# Side-chain replacements in a nanobody against a cupin protein

The target is a quercetin dioxygenase-like cupin family protein from Actinomycetes.

Target sequence: MTDRMSPLDLRTAVGELMARAAAAGGRASRVVHAAPDHGFTQLLLALVADRELSDHENPGEALLHILSGRVRLTAGVDEWELLADQHLVIPRRRHRLLALEDSTVLLTIVKGRS

Starting nanobody, numbered sequentially rather than by an antibody scheme: QVQLQESGGGLVQPGGSLRLSCAASGFTLSSYTMYWVRQAPEKGLEWVSTISAYRGTTYYADSVKGRFTVSRDNAKNTLYLQMNSLKPEDAAQYYCAKVAKSKDGYYFDYRGQGTQVTVSS

Predicted complex (target, then binder):
């Protein structure tokens, strides 16, 4: 017999988060996983069309997975347009994320051991 | 200008079915993520279902999953909600919506008059 945590249904979580963003503010987030020390953090982030996550830099390696919609990641002069089911390792530079349509993304940040 | 017209509501018995329509004019329906929401008397607005703009991926609230199906007909510029196995708790005014930006932020916008769904024996 295997003891297992119940799986998180990301499809449902995405739908709920998108609706929350749409109902007020155009942006919503949900922590999926966070470790108190060394490890990784996973965050669902919903942005309605034309909403932007402002210029910032992550504290380690960061992975961006598009669960729904279409986004543009900008870092300096570089741009990536990403669609659902696409994945990108985010550059270790200041960047911003623009929703080109109502979108939800999974952000994974892995704090390095250096 | 931009208009949404909901229709297809009515009175049904528990276990019955209805198909709601949302005719859009003034914009291309498939270019936007579209939402079905509902409101029962003295309750807040409850999200029901979503269909995404790019791929038409569908999402459902847990309370309706497996019973409701959202779809769209791009040629008719119309959004649908097929509701099966209706329960008394599904009774509400149903609206279709998209998000719009205004000077005060982002809101559900362009809700029509809605269409009433009543479930009773």
């Amino acid at each position: 017999m295997t003891d297992r945590m119940s799986p998180l249904d990301l499809r449902t979580a995405v739908g709920e988060l998108m609706a929350r963003a749409a109902a007020a503010g155009g942006r919503a987030s949900r922590v999926v996983h966070a470790a108190p020390d060394h490890g990784f953090t996973q965050l669902l982030l919903a942005l309605v069309a034309d909403r932007e996550l402002s210029d910032h830099e992550n504290p380690g390696e960061a992975l961006l997975h598009i669960l729904s919609g279409r986004v543009r990641l900008t870092a300096g002069v570089d741009e990536w347009e990403l669609l659902a089911d696409q994945h990108l390792v985010i550059p270790r530079r200041r960047h911003r994320l623009l929703a080109l349509e109502d979108s939800t993304v999974l952000l994974t940040i892995v704090k390095g051991r250096s | 200008q931009v208009q949404l017209q909901e229709s297809g509501g009515g009175l049904v018995q528990p276990g019955g079915s209805l198909r709601l329509s949302c005719a859009a004019s003034g914009f291309t329906l498939s270019s936007y993520t579209m939402y079905w929401v509902r409101q029962a008397p003295e309750k807040g607005l409850e999200w029901v279902s979503t269909i995404s703009a790019y791929r038409g991926t569908t999402y459902y609230a847990d309370s309706v999953k497996g019973r409701f199906t959202v779809s769209r007909d791009n040629a008719k510029n119309t959004l649908y909600l097929q509701m099966n196995s209706l329960k008394p708790e599904d009774a509400a005014q149903y609206y279709c919506a998209k998000v719009a930006k205004s000077k005060d932020g982002y809101y559900f916008d362009y809700r029509g008059q809605g269409t009433q769904v009543t479930v009773s024996s």

All structures, and all judgements that a change strengthens, weakens or preserves binding, are computed rather than measured.

## The CDR contacts with Asp102 and the target helix

It would seem from the prediction that asparagine in place of Thr33, in CDR1, leaves affinity far lower. Threonine rests against the target's loop residue Asp102, whereas the mutant has no reliably modelled binding position. The site may prefer a compact, branched side chain to an amide. The starting design remains the parent, the best design so far.

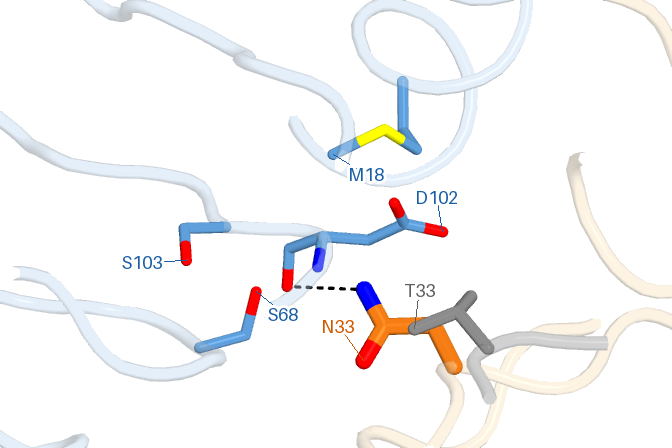
Asparagine (orange) in place of Thr33 (gray), with target residues Met18, Ser68, Asp102 and Ser103 (blue). Here and below, any dashes link polar atoms that lie close in one sampled model; the text goes by what most predictions agree on, which may be fewer bonds.

With phenylalanine in place of Tyr59 (CDR2) and valine in place of Phe108 (CDR3), modelled binding drops sharply. In the parent, Tyr59 lies along the target helix at Arg11, Val14 and Gly15 and hydrogen-bonds to target Ser68, while Phe108 covers the helix's Ala22 and Ala23. No convincing complex emerges, perhaps for want of the hydroxyl at 59, the ring at 108, or both.

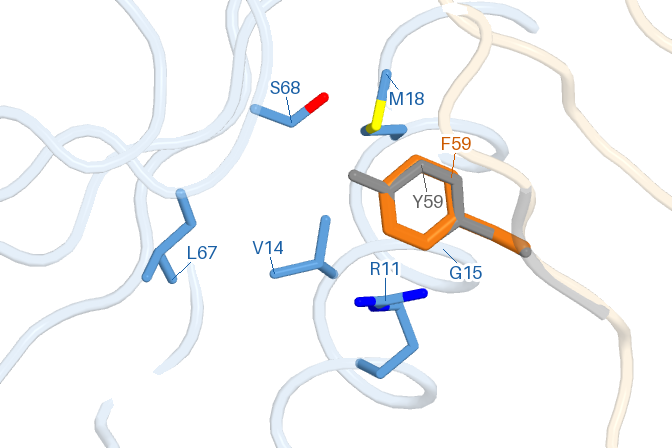
Phenylalanine in place of Tyr59, overlaid on the parent complex near target Arg11, Val14, Gly15 and Ser68.

Arginine in place of Tyr35, glutamate in place of Thr57 and serine in place of Phe108 leave the nanobody a far weaker predicted binder. The parent's Tyr35, in CDR1, meets target Ala22 and hydrogen-bonds to Asp102; its Thr57, in CDR2, only grazes target Arg11. The mutant cannot be placed with confidence, plausibly because polar groups replace the rings covering the helix.

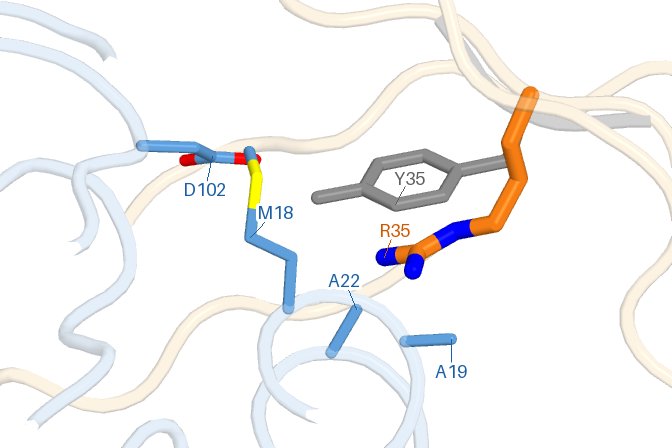
Arginine in place of Tyr35, overlaid on the parent complex near target Met18, Ala19, Ala22 and Asp102.

Once the sequence has aspartate in place of Thr50, phenylalanine in place of Tyr59 and leucine in place of Phe108, affinity is expected to be far lower. Thr50, in CDR2, brushes target Met18, an unpromising neighbour for a charge. The hydroxyl that reaches target Ser68 and the ring over Ala22 and Ala23 also disappear. The mutant's placement is uncertain, and these possible causes cannot be separated.

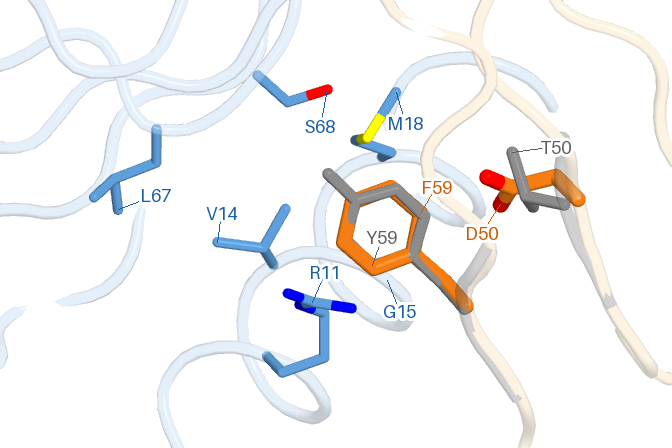
Phenylalanine in place of Tyr59 and aspartate in place of Thr50, overlaid on the parent complex near target Arg11, Met18 and Ser68.

## The surface around Arg11, Glu101 and Asp102

Following the introduction of glutamate alone in place of Thr57, the nanobody is predicted to bind more strongly. Either side chain only skims target Arg11, although glutamate may add electrostatic attraction. Nearby, binder Ala53 gains packing and a backbone hydrogen bond with target Glu101, while binder Arg55 loses its packing against target Ala84. This mutant becomes the parent, and Glu57 appears unlikely to have caused the earlier triple mutant's decline.

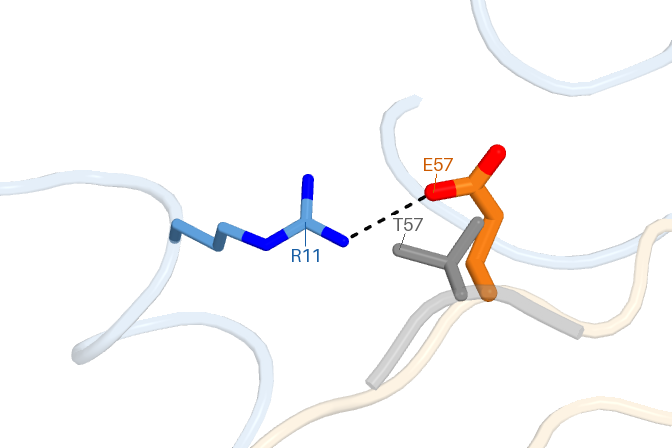
Glutamate in place of Thr57, beside target Arg11.

It would seem that histidine in place of Thr33, glutamine in place of Tyr54 and isoleucine in place of Phe108 leave computed affinity much lower. The parent's Tyr54, in CDR2, leans on target Leu83 and has a backbone hydrogen bond with Glu101. Its replacement coincides with changes facing target Asp102, Ala22 and Ala23, and no dependable complex is available to assign blame.

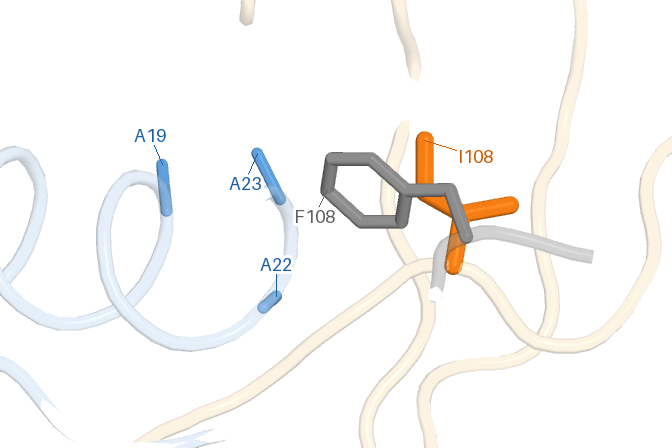
Isoleucine in place of Phe108, overlaid on the parent complex near target Ala19, Ala22 and Ala23.

When arginine is tried in place of Ser31 with glycine in place of Ala53, predicted binding drops. Neither residue at CDR1 position 31 holds a steady contact. Gly53 keeps the backbone hydrogen bond to target Glu101 but loses alanine's packing, suggesting that the methyl group, or the stiffer backbone it brings, is useful.

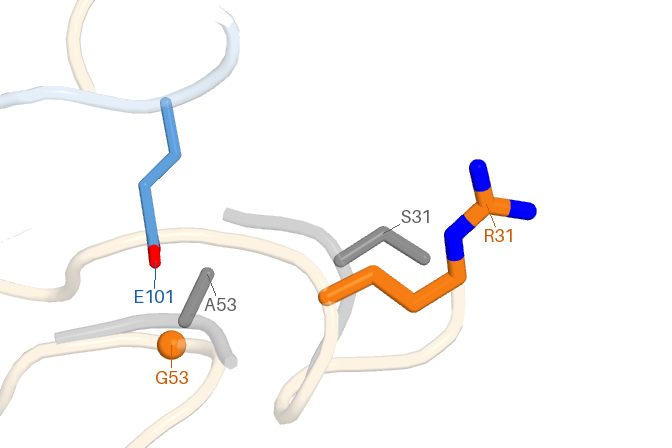
Glycine in place of Ala53 and arginine in place of Ser31, with target Glu101.

Asparagine in place of Thr33, now in the Glu57 parent, leaves the nanobody a much weaker binder in the model. Threonine's fit against target Asp102 again gives way to an unresolved complex, so Glu57 does not appear to compensate.

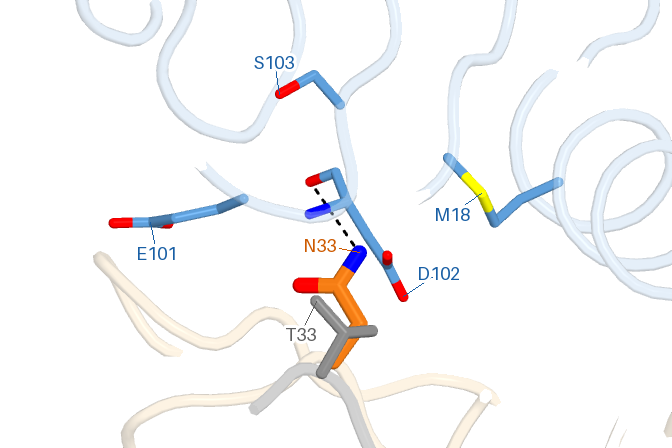
Asparagine in place of Thr33, with target Met18, Glu101, Asp102 and Ser103.

Once aspartate stands in place of Thr33 and threonine in place of Arg55, expected affinity is far lower. The parent's Arg55, in CDR2, forms a salt bridge with target Asp85 and a hydrogen bond to the backbone of Ala84. No binding position is clear for the mutant, but threonine cannot supply that charge, and Asp33 would probably repel target Asp102.

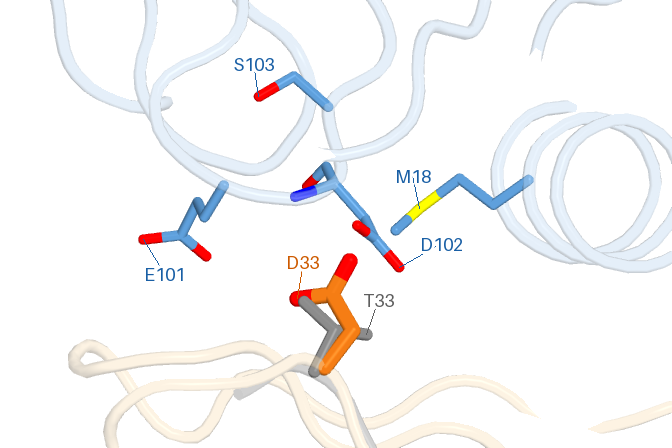
Aspartate in place of Thr33, overlaid on the parent complex near target Met18, Glu101, Asp102 and Ser103.

## The Val48 surface and the acidic loop

Following a return to threonine in place of Glu57, with serine in place of Tyr106, the nanobody is predicted to bind far more weakly. Tyr106, in CDR3, spreads across target Gly25, Gly26, Val48 and Arg51, a surface too broad for serine. The mutant finds no trustworthy placement, perhaps because it gives up both this cover and the favourable glutamate.

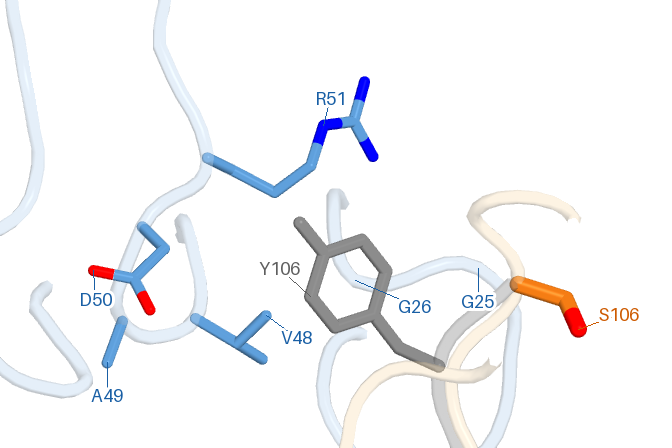
Serine in place of Tyr106, overlaid on the parent complex near target Gly25, Gly26, Val48 and Arg51.

It would seem that arginine in place of Tyr54, threonine in place of Val99 and serine in place of Tyr106 leave predicted affinity higher. Arg54 exchanges tyrosine's contacts with target Leu83 and Glu101 for a salt bridge to Glu101, despite the like charge of target Arg70 nearby. In CDR3, where valine meets target Ala22 and Val48, Thr99 keeps Val48 and adds packing and a hydrogen bond with Asp102, as suits a similar shape bearing a hydroxyl.

Ser106 leaves tyrosine's surface and hydrogen-bonds to the backbone of target Ala23. Binder Tyr107 gains contact with target Gly25 and Ala22, including a backbone hydrogen bond to the latter, while binder Ala53 loses its hydrogen bond to target Glu101. The CDR3 rearrangement may explain why serine is tolerated here. All three replacements pass into the parent, though none can be credited alone.

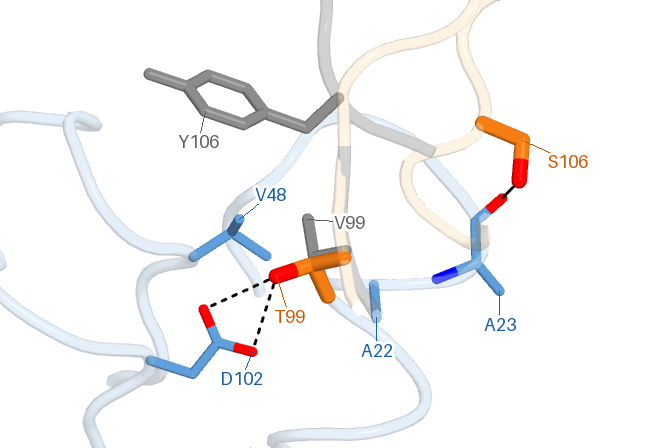
Serine in place of Tyr106 and threonine in place of Val99, with the earlier binder overlaid on the mutant complex near target Ala22, Ala23, Val48 and Asp102.

With phenylalanine tried in place of Ala53, modelled binding falls steeply. The ring still contacts target Glu101, while binder Tyr107 loses a hydrogen bond to target Arg51. These contacts hardly explain so large a loss, although bulk at 53 may disturb how the nanobody sits.

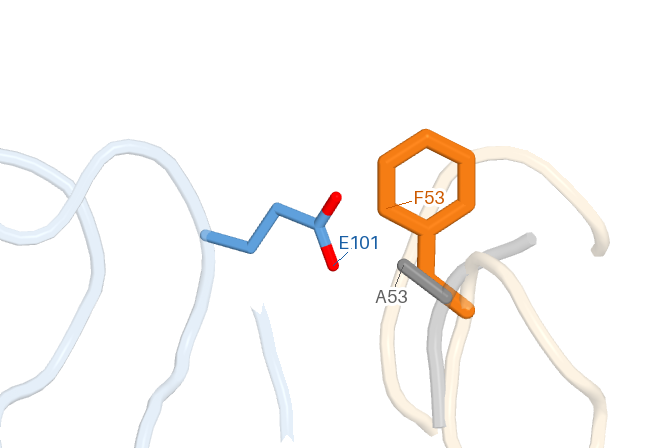
Phenylalanine in place of Ala53, beside target Glu101.

Arginine in place of Ser30 and asparagine in place of Thr33 make for a far weaker predicted binder. Position 30, in CDR1, has no lasting contact either way. Asn33 still meets target Asp102, but hydrogen bonds vanish between binder Arg55 and target Ala84 and between binder Tyr59 and target Ser68. Given its effect alone, asparagine is the likelier cause.

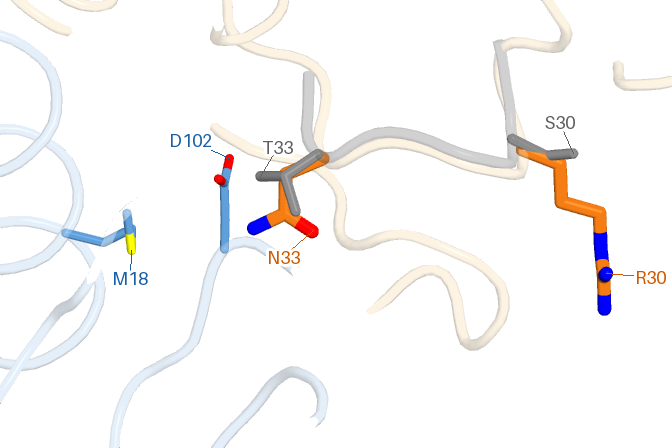
Asparagine in place of Thr33 and arginine in place of Ser30, with target Met18 and Asp102.

## CDR3 and the end of the helix

Once the nanobody carries threonine in place of Ser52, valine in place of Thr99 and proline in place of Ser106, affinity is expected to be lower. Position 52, in CDR2, only grazes target Ser68 before and after. Val99 trades the contacts with target Asp102 for Ala22, and Pro106 trades the hydrogen bond to target Ala23 for packing against Val48 and Arg51. Binder Tyr107 releases target Ala22 and Gly25. A new salt bridge from binder Lys101 to target Asp50 apparently fails to offset these losses.

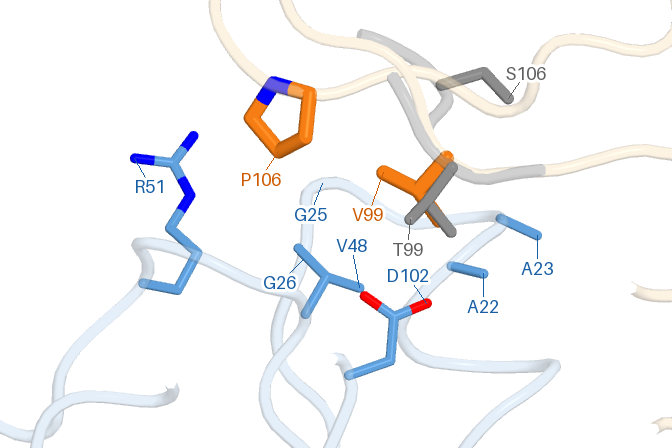
Valine in place of Thr99 and proline in place of Ser106, with target Ala22, Ala23, Val48, Arg51 and Asp102.

Following the introduction of arginine in place of Ser31 and glutamine in place of Asp109, the nanobody binds more strongly in the model. Position 31 still lacks a steady partner, while Gln109, in CDR3, lightly touches target Ala22 and Ala23, where aspartate has no stable contact. Binder Tyr107 gains a hydrogen bond to the backbone of target Asp50 but loses its Ala22 contacts and its hydrogen bond to Arg51. The contacts give no clear explanation, though both replacements make the binder more positive, which may suit the target's acidic patches. Both are carried forward.

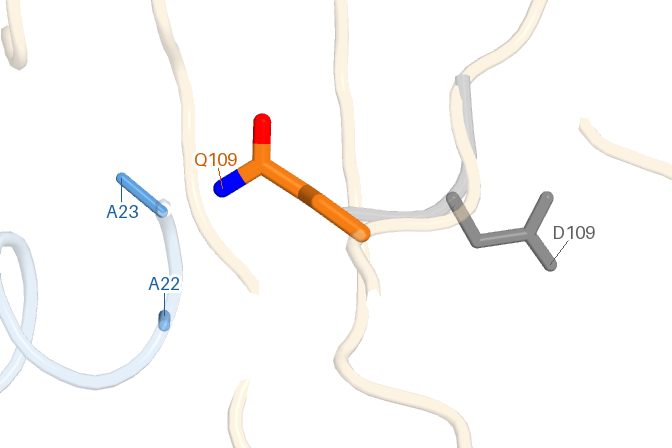
Glutamine in place of Asp109, with target Ala22 and Ala23.

It would seem that glutamine in place of Tyr107 and phenylalanine in place of Gln109 leave computed affinity lower. Gln107 retains target Gly25, Gly26 and Val48 but loses tyrosine's packing against Asp50 and Arg51 and its hydrogen bond to the Asp50 backbone. Binder Thr99 also loses packing with target Asp102. Phe109 settles against target Ala22 and Ala23, apparently without making up the difference.

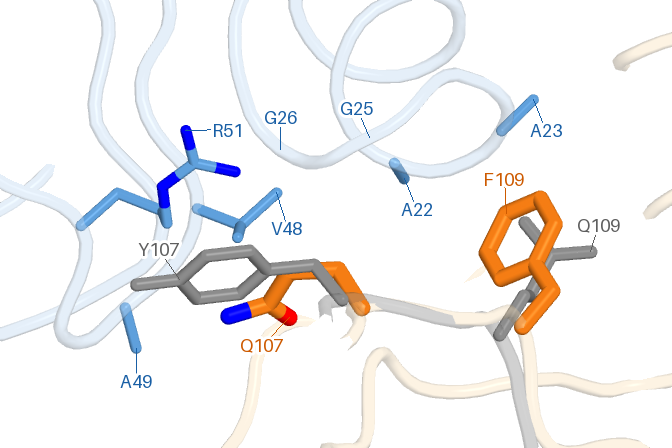
Glutamine in place of Tyr107 and phenylalanine in place of Gln109, with target Ala22, Ala23, Gly25, Gly26, Val48 and Arg51.

## The interface as a whole

The best design carries the replacements Arg31, Arg54, Glu57, Thr99, Ser106 and Gln109. Its predicted binding is far better than that of the starting nanobody, and its interface is modelled with confidence.

Its sequence: QVQLQESGGGLVQPGGSLRLSCAASGFTLSRYTMYWVRQAPEKGLEWVSTISARRGETYYADSVKGRFTVSRDNAKNTLYLQMNSLKPEDAAQYYCAKTAKSKDGSYFQYRGQGTQVTVSS

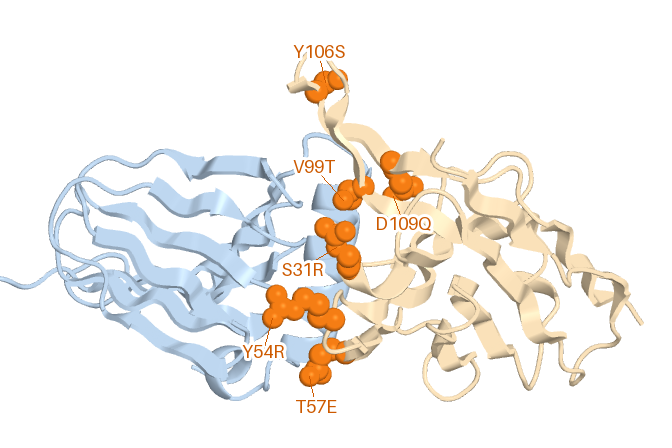
The whole final complex, with the target pale blue, the binder pale orange and the side chains that differ from the start as orange spheres.

Along the target helix, the predictions favor a binder with aromatic Tyr35, Trp47 and Tyr59, the tyrosines also hydrogen-bonding to target Asp102 and Ser68, respectively. Binder Tyr107 covers the surface formed by target Gly25, Gly26, Val48, Asp50 and Arg51. Basic residues answer the acidic sites, with binder Arg54, Arg55 and Lys65 pairing with target Glu101, Asp85 and Asp9, respectively, although the framework residues Trp47 and Lys65 are untested by replacement. Beside the target's acidic loop, the favored binder has compact side chains, threonine at 33 and 99 and alanine at 53, and near target Arg11 it has glutamate at 57.

The predictions most clearly disfavor asparagine at binder position 33 and phenylalanine at 53. Less directly, because the evidence comes from combined replacements, they argue against histidine or aspartate at 33, glycine at 53, and giving up Tyr35, Arg55, Tyr59, Tyr107 or Phe108.